Varying an antibody against a dolphin galectin

A tryptophan on a strand of the target, with a second tryptophan on a loop nearby, marked the site that this antibody Fv covered. The target was a galectin from Delphinidae, the oceanic dolphins. Every structure and binding effect described here was predicted by computation, and none was measured in an experiment.

Target sequence: MPPVYTLPHKISPVNGFEVGTVLRIRGVVPKDAARFYINLLCSDDPDSDIVLHFNPRLDESSVVMNTWKCGEWGLEELGFGPAFQRGERFDMLIIAQKDGFQVVIGDEEYHHYRYRISPERAFRCEVGGDVQLEFVKLF

Starting antibody: VH: QVQLVQSGAEVKKPGASVKVSCKAFGYTFLSYRMHWVRQAPGQGLEWVGWINPGYGKTNYAQKFQGRVTMTRDTSISTAYMELSRLRSDDTAVYYCARLDDPDNPRNQRSYWGQGTMVTVSS VL: DIQMTQSPSSVSASVGDRVTIACRASQSVNSYLNWYQQRPGKAPQLLIYAARSLASGVPSRFSGSGSGTDFTLTINSLQPEDFATYYCQQARSEPLTFGGGTKLEIK

A model of the two together, with the target as the first chain:
């Protein structure tokens, strides 16, 4: 039986996202999905900085990426191309590289998100919204 | 300290256009979508659309598609909504609003302008 | 589009009363449900977000509950300043949609 995840789902890397750290996420986008998110958070504080907000939006046919720093959002970065489809599985990686996160979806490079906050401050990963998780792991 | 200040009331005839402005204070204008919501007298709230002032991208409710244009001037932190081919049922208070991203429920806030009454009468 | 239905459309109540307002979505909005208060002649103000979270500065006599399609706003021990119109609004998907409103009047 596939594992049942209660959303929002959280995992806590021991040392934050050091260069070379990989977050792998597999799941299913529900047939009625509007949006889901992956947050790399500095803490469980309600006002925590968000190192990366990764937000697939099926209702806008886009992926919105941003950073919440000191009570403000930065400029949105948009992902292009069909990366997430309602009713379909996805398998993605978020890889901490020297200059930014490399997002890989279905074995293809999708987006490079340059750091606005040090990835070593990302002590929580939270996944929520309209998604059915099958696998979440840090390497 | 966040404040949205809108232009003054307008009286228009059917078939005309109106352009309402919304000047933002106290936050980084480019980082948040600006929504427009209207309210006819004695009636509820109706979403018109938004503009992303960083890239100028817009999204309009289908009802207004083809009649509404949202723009911004980033140098003065001001958003605009223009509604054309006005009808009497466009009579309403038009609000600009900064509505925070719903996908981060820990940080949701909203800020509304004071509203701009647009009256369309023959 | 997700339609939002509020009930009742109006309520007469006295200071100190407890009032409950219902909101129903035409399809699941999970917990992406906001409540606004609008005083006469004023812009709406956010009371509750994410179905249950109080916005900053909102008194604890306000509470929200529900998920999916059925939501409730409760006001305990009404105060004179609570006489206003209340709107639910789904934030799960665009177009953003509001309930028809519930006008709370002094008895």
């Amino acid at each position: 039986m596939p594992p049942v995840y209660t959303l929002p789902h959280k995992i806590s890397p021991v040392n934050g996202f050091e260069v070379g750290t990989v977050l792998r996420i597999r799941g299913v986008v529900p047939k009625d999905a509007a949006r889901f998110y992956i947050n790399l958070l500095c803490s469980d504080d309600p006002d925590s900085d968000i190192v990366l907000h990764f937000n697939p939006r099926l209702d806008e046919s886009s992926v919105v990426m941003n950073t919440w720093k000191c009570g403000e959002w930065g400029l949105e970065e948009l992902g292009f191309g069909p990366a997430f489809q309602r009713g379909e599985r996805f398998d993605m990686l978020i890889i901490a590289q020297k200059d930014g996160f490399q997002v890989v979806i279905g074995d293809e490079e999708y987006h490079h998100y340059r750091y606005r906050i040090s990835p070593e401050r990302a002590f929580r990963c939270e996944v929520g919204g309209d998604v059915q998780l099958e696998f979440v792991k840090l390497f | 300290q966040v404040q949205l200040v809108q232009s003054g009331a307008e009286v228009k005839k059917p078939g005309a256009s109106v352009k309402v402005s919304c000047k933002a204070f106290g936050y980084t204008f480019l980082s948040y979508r600006m929504h427009w919501v209207r309210q006819a007298p004695g009636q509820g709230l109706e979403w018109v659309g938004w503009i992303n002032p960083g890239y100028g991208k817009t999204n309009y409710a289908q009802k207004f598609q083809g009649r509404v244009t949202m723009t911004r001037d980033t140098s003065i932190s001001t958003a605009y909504m223009e509604l054309s081919r006005l009808r009497s049922d466009d009579t309403a208070v038009y609000y600009c609003a900064r509505l925070d991203d719903p996908d981060n429920p820990r940080n949701q806030r909203s800020y509304w302008g004071q509203g701009t009454m647009v009256t369309v009468s023959s | 589009d997700i339609q939002m239905t509020q009930s009742p459309s109006s309520v007469s109540a006295s200071v100190g009363d407890r009032v409950t307002i219902a909101c129903r979505a035409s399809q699941s909005v999970n917990s992406y449900l906001n409540w606004y208060q609008q005083r006469p002649g004023k812009a709406p103000q956010l009371l509750i977000y994410a179905a249950r979270s109080l916005a900053s500065g909102v008194p604890s006599r306000f509470s929200g509950s529900g998920s999916g399609t059925d939501f409730t706003l409760t006001i305990n021990s009404l105060q004179p300043e609570d006489f206003a119109t209340y709107y639910c609004q789904q934030a799960r998907s665009e177009p953003l949609t509001f309930g028809g409103g519930t006008k709370l009047e002094i008895k």

Antibody residues carry H: or L: for the heavy or light chain and are numbered sequentially along each, while target residues have no prefix. Each candidate made one change to the working design, meaning the best design up to that point.

The first candidate, H:S31->N in CDR-H1, was predicted to associate with the target more readily than the start. Serine had hydrogen bonded to the backbone of W73 and rested against W73 and G74. Asparagine kept the bond and the G74 contact but gave up the packing on W73. Elsewhere, H:R106 moved away from the like charge of K10 and bonded to the P46 backbone, and L:E94 settled against E60, so the gain may have been indirect. This became the working design.

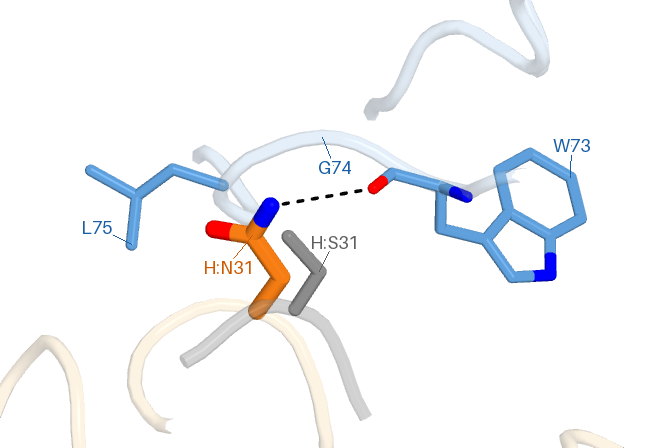
H:S31->N is shown with the old side chain in gray, the new one in orange, and target residues W73, G74 and L75 in blue. Here and below, any dashes link polar atoms that lie close in one sampled model; the text goes by what most predictions agree on, which may be fewer bonds.

With H:N31->R, predicted binding stayed about level. Arginine still touched G74 but lost the bond to the W73 backbone. Meanwhile H:Y55 traded its packing on E76 for a bond to the L78 backbone, which perhaps compensated. The working design kept asparagine.

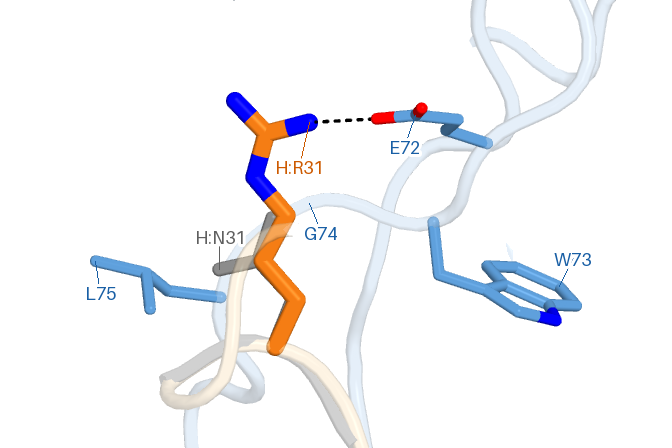
H:N31->R is shown beside target residues E72, W73, G74 and L75.

Given H:Y55->F in CDR-H2, the antibody was expected to bind worse. Tyrosine had bonded to the E76 backbone and lain along E76, E77 and L78. Phenylalanine, which lacks the hydroxyl, retained only the packing on E76, and H:Y32 also lost its hydrogen bond to E72. Which loss mattered was unclear, and the change was set aside.

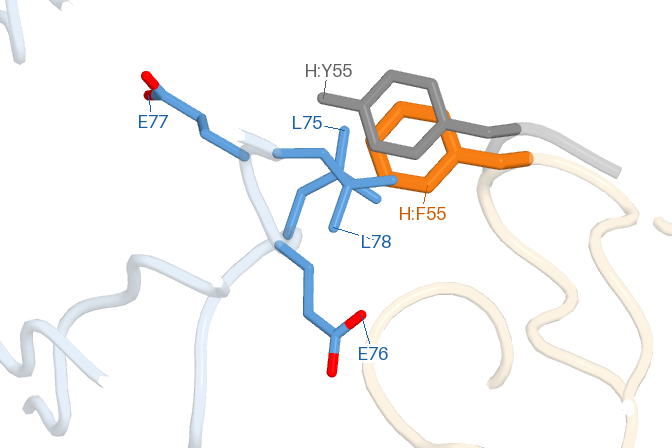
H:Y55->F is shown along target residues L75 to L78.

The candidate carrying H:R33->T in CDR-H1 was predicted to associate far less readily. Arginine had formed salt bridges with E60 and E76, despite lying near the positive R57. The variant could not be placed reliably on the target, so its contacts were unknown. A short, neutral threonine presumably could not replace a long cation between these acids, and arginine stayed.

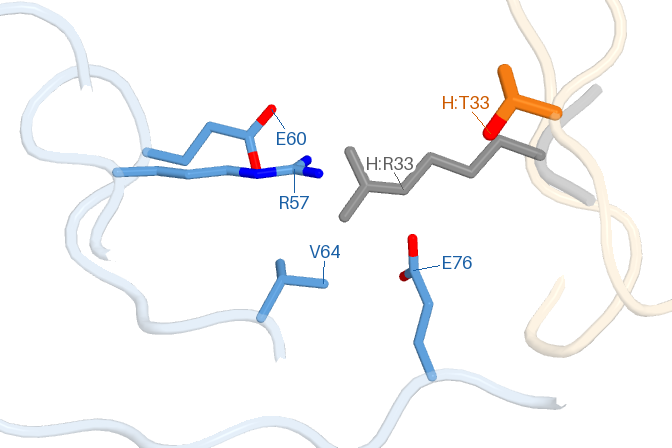
H:R33->T is shown among target residues R57, E60, V64 and E76.

Modelled binding dropped with H:Y55->K. The flexible lysine found no lasting contact where tyrosine had met E76, E77 and L78. H:N31 gained packing on W73 and H:R106 bonded to the D45 backbone, but the bond from H:Y32 to E72 disappeared again. That shared loss may have hurt both the lysine and phenylalanine candidates. The working design was unchanged.

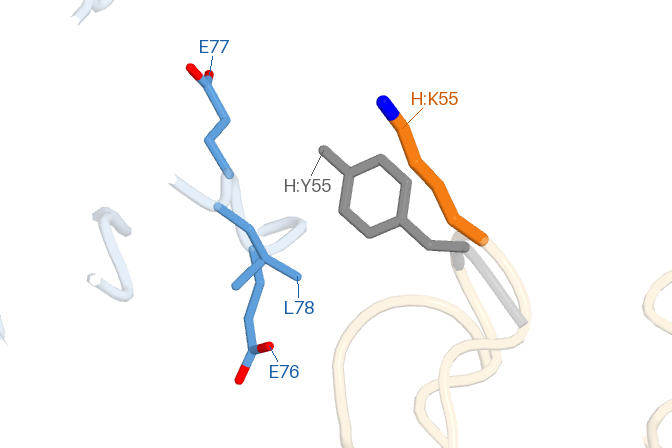
H:Y55->K is shown with target residues E76, E77 and L78.

An antibody given H:N31->M was expected to bind far worse. Methionine lay against G74 and L75 without bonding to the W73 backbone, and H:Y32 now touched E72 without bonding to it. Arginine had lost the same backbone bond at no evident cost, so that alone could not explain the fall. The disturbance at H:Y32 may have contributed. Asparagine remained.

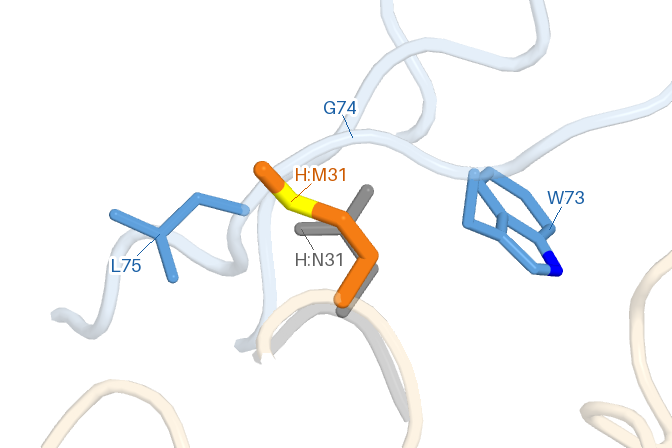
H:N31->M is shown next to target residues W73, G74 and L75.

The H:R106->E candidate, a charge reversal in CDR-H3, was computed to associate more readily. Arginine had bonded to the P46 backbone and leaned on P46 and D47, whereas glutamate lay against W68. Its neighbours shifted too: H:P105 met I50, H:N104 exchanged packing on W73 for a hydrogen bond, and H:D103 met H53 while losing a bond to N55. Glutamate formed no salt bridge, so the benefit plausibly came from reseating the loop around the tryptophans. The change joined H:N31 in the working design.

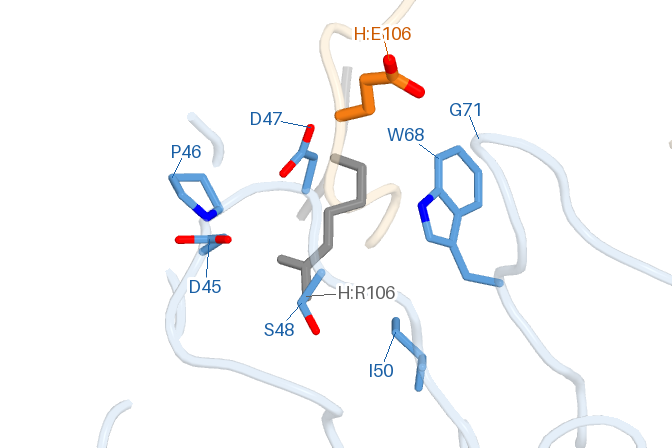
H:R106->E is shown with target residues including P46, D47, I50 and W68.

Predicted binding held roughly steady with H:S110->A, farther along CDR-H3. Neither serine nor alanine kept a stable contact with the target, which probably explained the indifference. H:Y55 regained packing on E76, while H:D103 lost its contact with H53. The change was not carried forward.

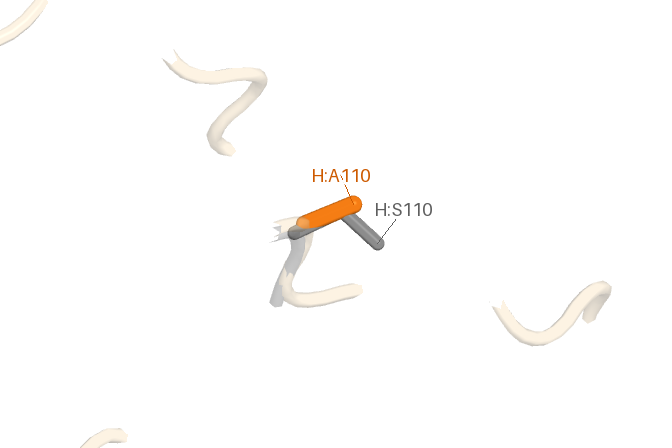
H:S110->A is shown with no target residue near enough to be drawn.

Given H:N104->L in CDR-H3, the antibody was predicted to bind less well. Leucine preserved the contact with W68, but its hydrocarbon side chain could not supply asparagine's hydrogen bond to W73. H:P105 also came away from I50 and W68, and H:D103 from H53. The polar amide seemed to help hold this stretch in place, and it was retained.

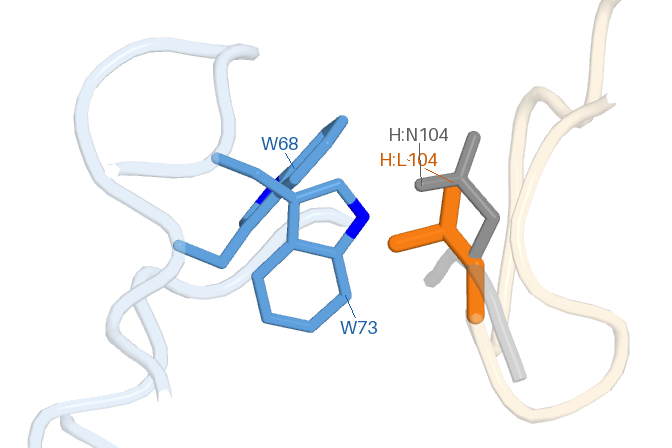
H:N104->L is shown beside target residues W68 and W73.

Next door, the H:P105->L candidate was modelled as associating far less readily. Proline had nestled against I50 and W68. Leucine touched W68 and W73 instead, and H:N104 lost both its W68 contact and its W73 bond. Proline's compact ring restricts the backbone and probably supported a loop shape that leucine did not. Proline stayed.

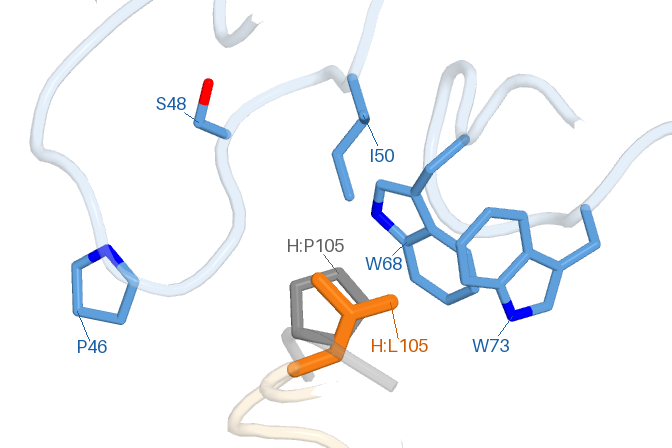
H:P105->L is shown among target residues P46, S48, I50, W68 and W73.

When H:N31->R was tried again, now alongside H:E106, predicted binding dropped steeply. Asparagine had bonded to the W73 backbone and touched G74, but the variant gave no dependable structure for comparison. The contacts therefore did not explain why a formerly neutral change fared so differently. Its effect may have depended on the rest of the design, and it was again left out.

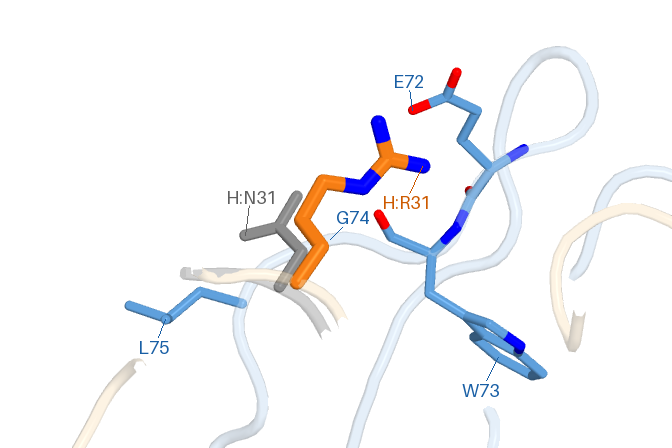
The H:N31->R variant is laid onto the earlier design's pose, beside target residues E72, W73, G74 and L75.

With H:K57->R in CDR-H2, the antibody was expected to bind much as before. Lysine had only grazed E60, S62, L78 and F80. Arginine kept the positive charge and rested on F80, while L:R92 gained contact with A34. These additions apparently counted for little, and lysine remained.

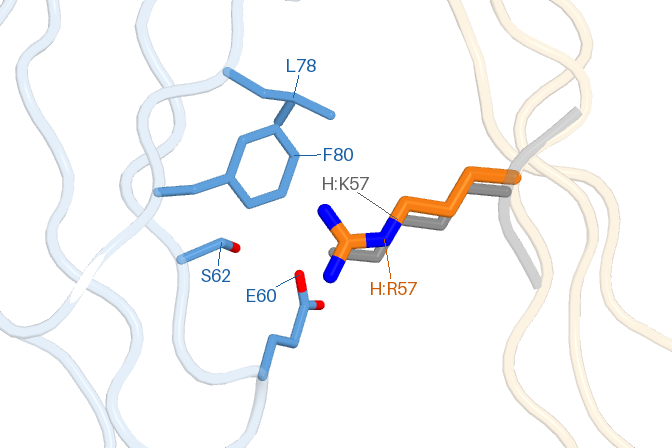
H:K57->R is shown with target residues E60, S62, L78 and F80.

The H:N52->F candidate, also in CDR-H2, was predicted to associate less readily. Asparagine had hydrogen bonded to E76, whereas phenylalanine simply lay against L75 and E76. A nonpolar ring was probably a poor substitute for a hydrogen bond donor beside a carboxylate. The change was dropped.

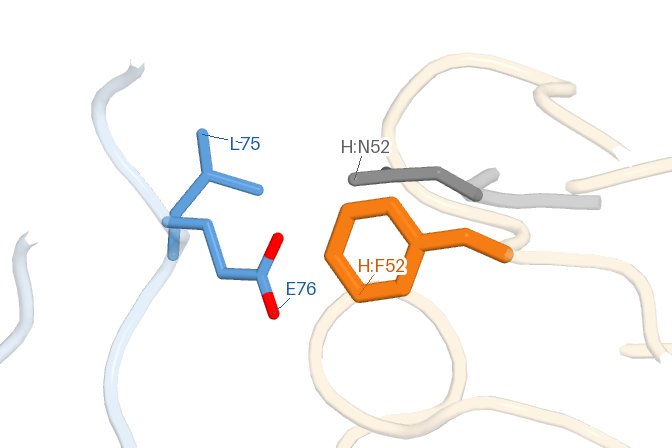
H:N52->F is shown next to target residues L75 and E76.

Computed binding rose with H:Y55->V. In the working design, tyrosine had bonded to the E76 backbone and rested on L78, while valine merely brushed L78. The contacts did not explain the gain, but they showed that tyrosine's bond was dispensable here. Unlike phenylalanine and lysine, which were tried on an earlier design, valine left H:Y32 bonded to E72. A small side chain may have let the surrounding residues settle better. The change was kept.

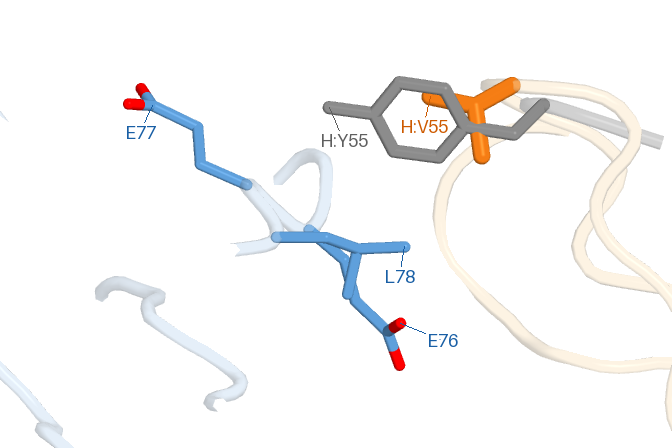
H:Y55->V is shown beside target residues E76, E77 and L78.

The best design overall combined H:S31->N, H:R106->E and H:Y55->V. It was predicted to bind far better than the start, and its interface was modelled with confidence.

Final antibody: VH: QVQLVQSGAEVKKPGASVKVSCKAFGYTFLNYRMHWVRQAPGQGLEWVGWINPGVGKTNYAQKFQGRVTMTRDTSISTAYMELSRLRSDDTAVYYCARLDDPDNPENQRSYWGQGTMVTVSS VL: DIQMTQSPSSVSASVGDRVTIACRASQSVNSYLNWYQQRPGKAPQLLIYAARSLASGVPSRFSGSGSGTDFTLTINSLQPEDFATYYCQQARSEPLTFGGGTKLEIK

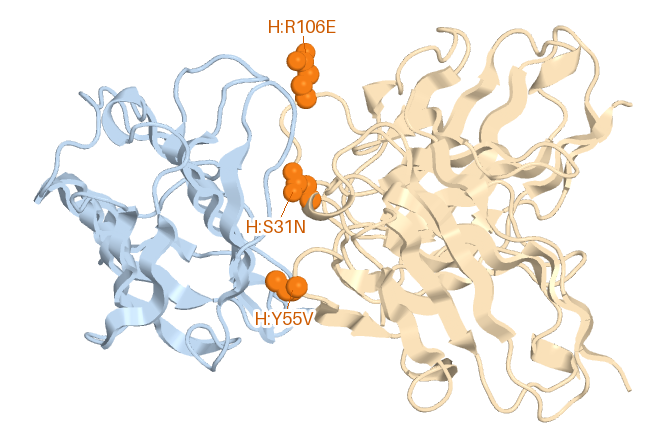
The whole final complex is shown with the target in pale blue, the antibody in pale orange, and the side chains that differ from the start as orange spheres.

Taken together, the predictions favored polar partners for the target's acids: a long cation at H:R33 for E60 and E76, an amide at H:N52 for E76, and H:Y32 bonded to E72. Around W68 and W73 they favored asparagines at H:N31 and H:N104, a rigid H:P105, and H:E106 over arginine. Beside L78, the compact H:V55 fared best. The final model also paired H:D101 with R35 and R57, L:E94 with R35, and L:N30 and L:R92 with D130, although these positions were never varied.

The predictions disfavored replacing H:R33 with a short neutral residue, putting bulky hydrophobic side chains in place of H:N31, H:N52, H:N104 or H:P105, and using phenylalanine or lysine at heavy position 55. Arginine at heavy position 31 was neutral at best. On this surface, predicted binding seemed to depend more on well-placed polar groups and loop shape than on added hydrophobic bulk.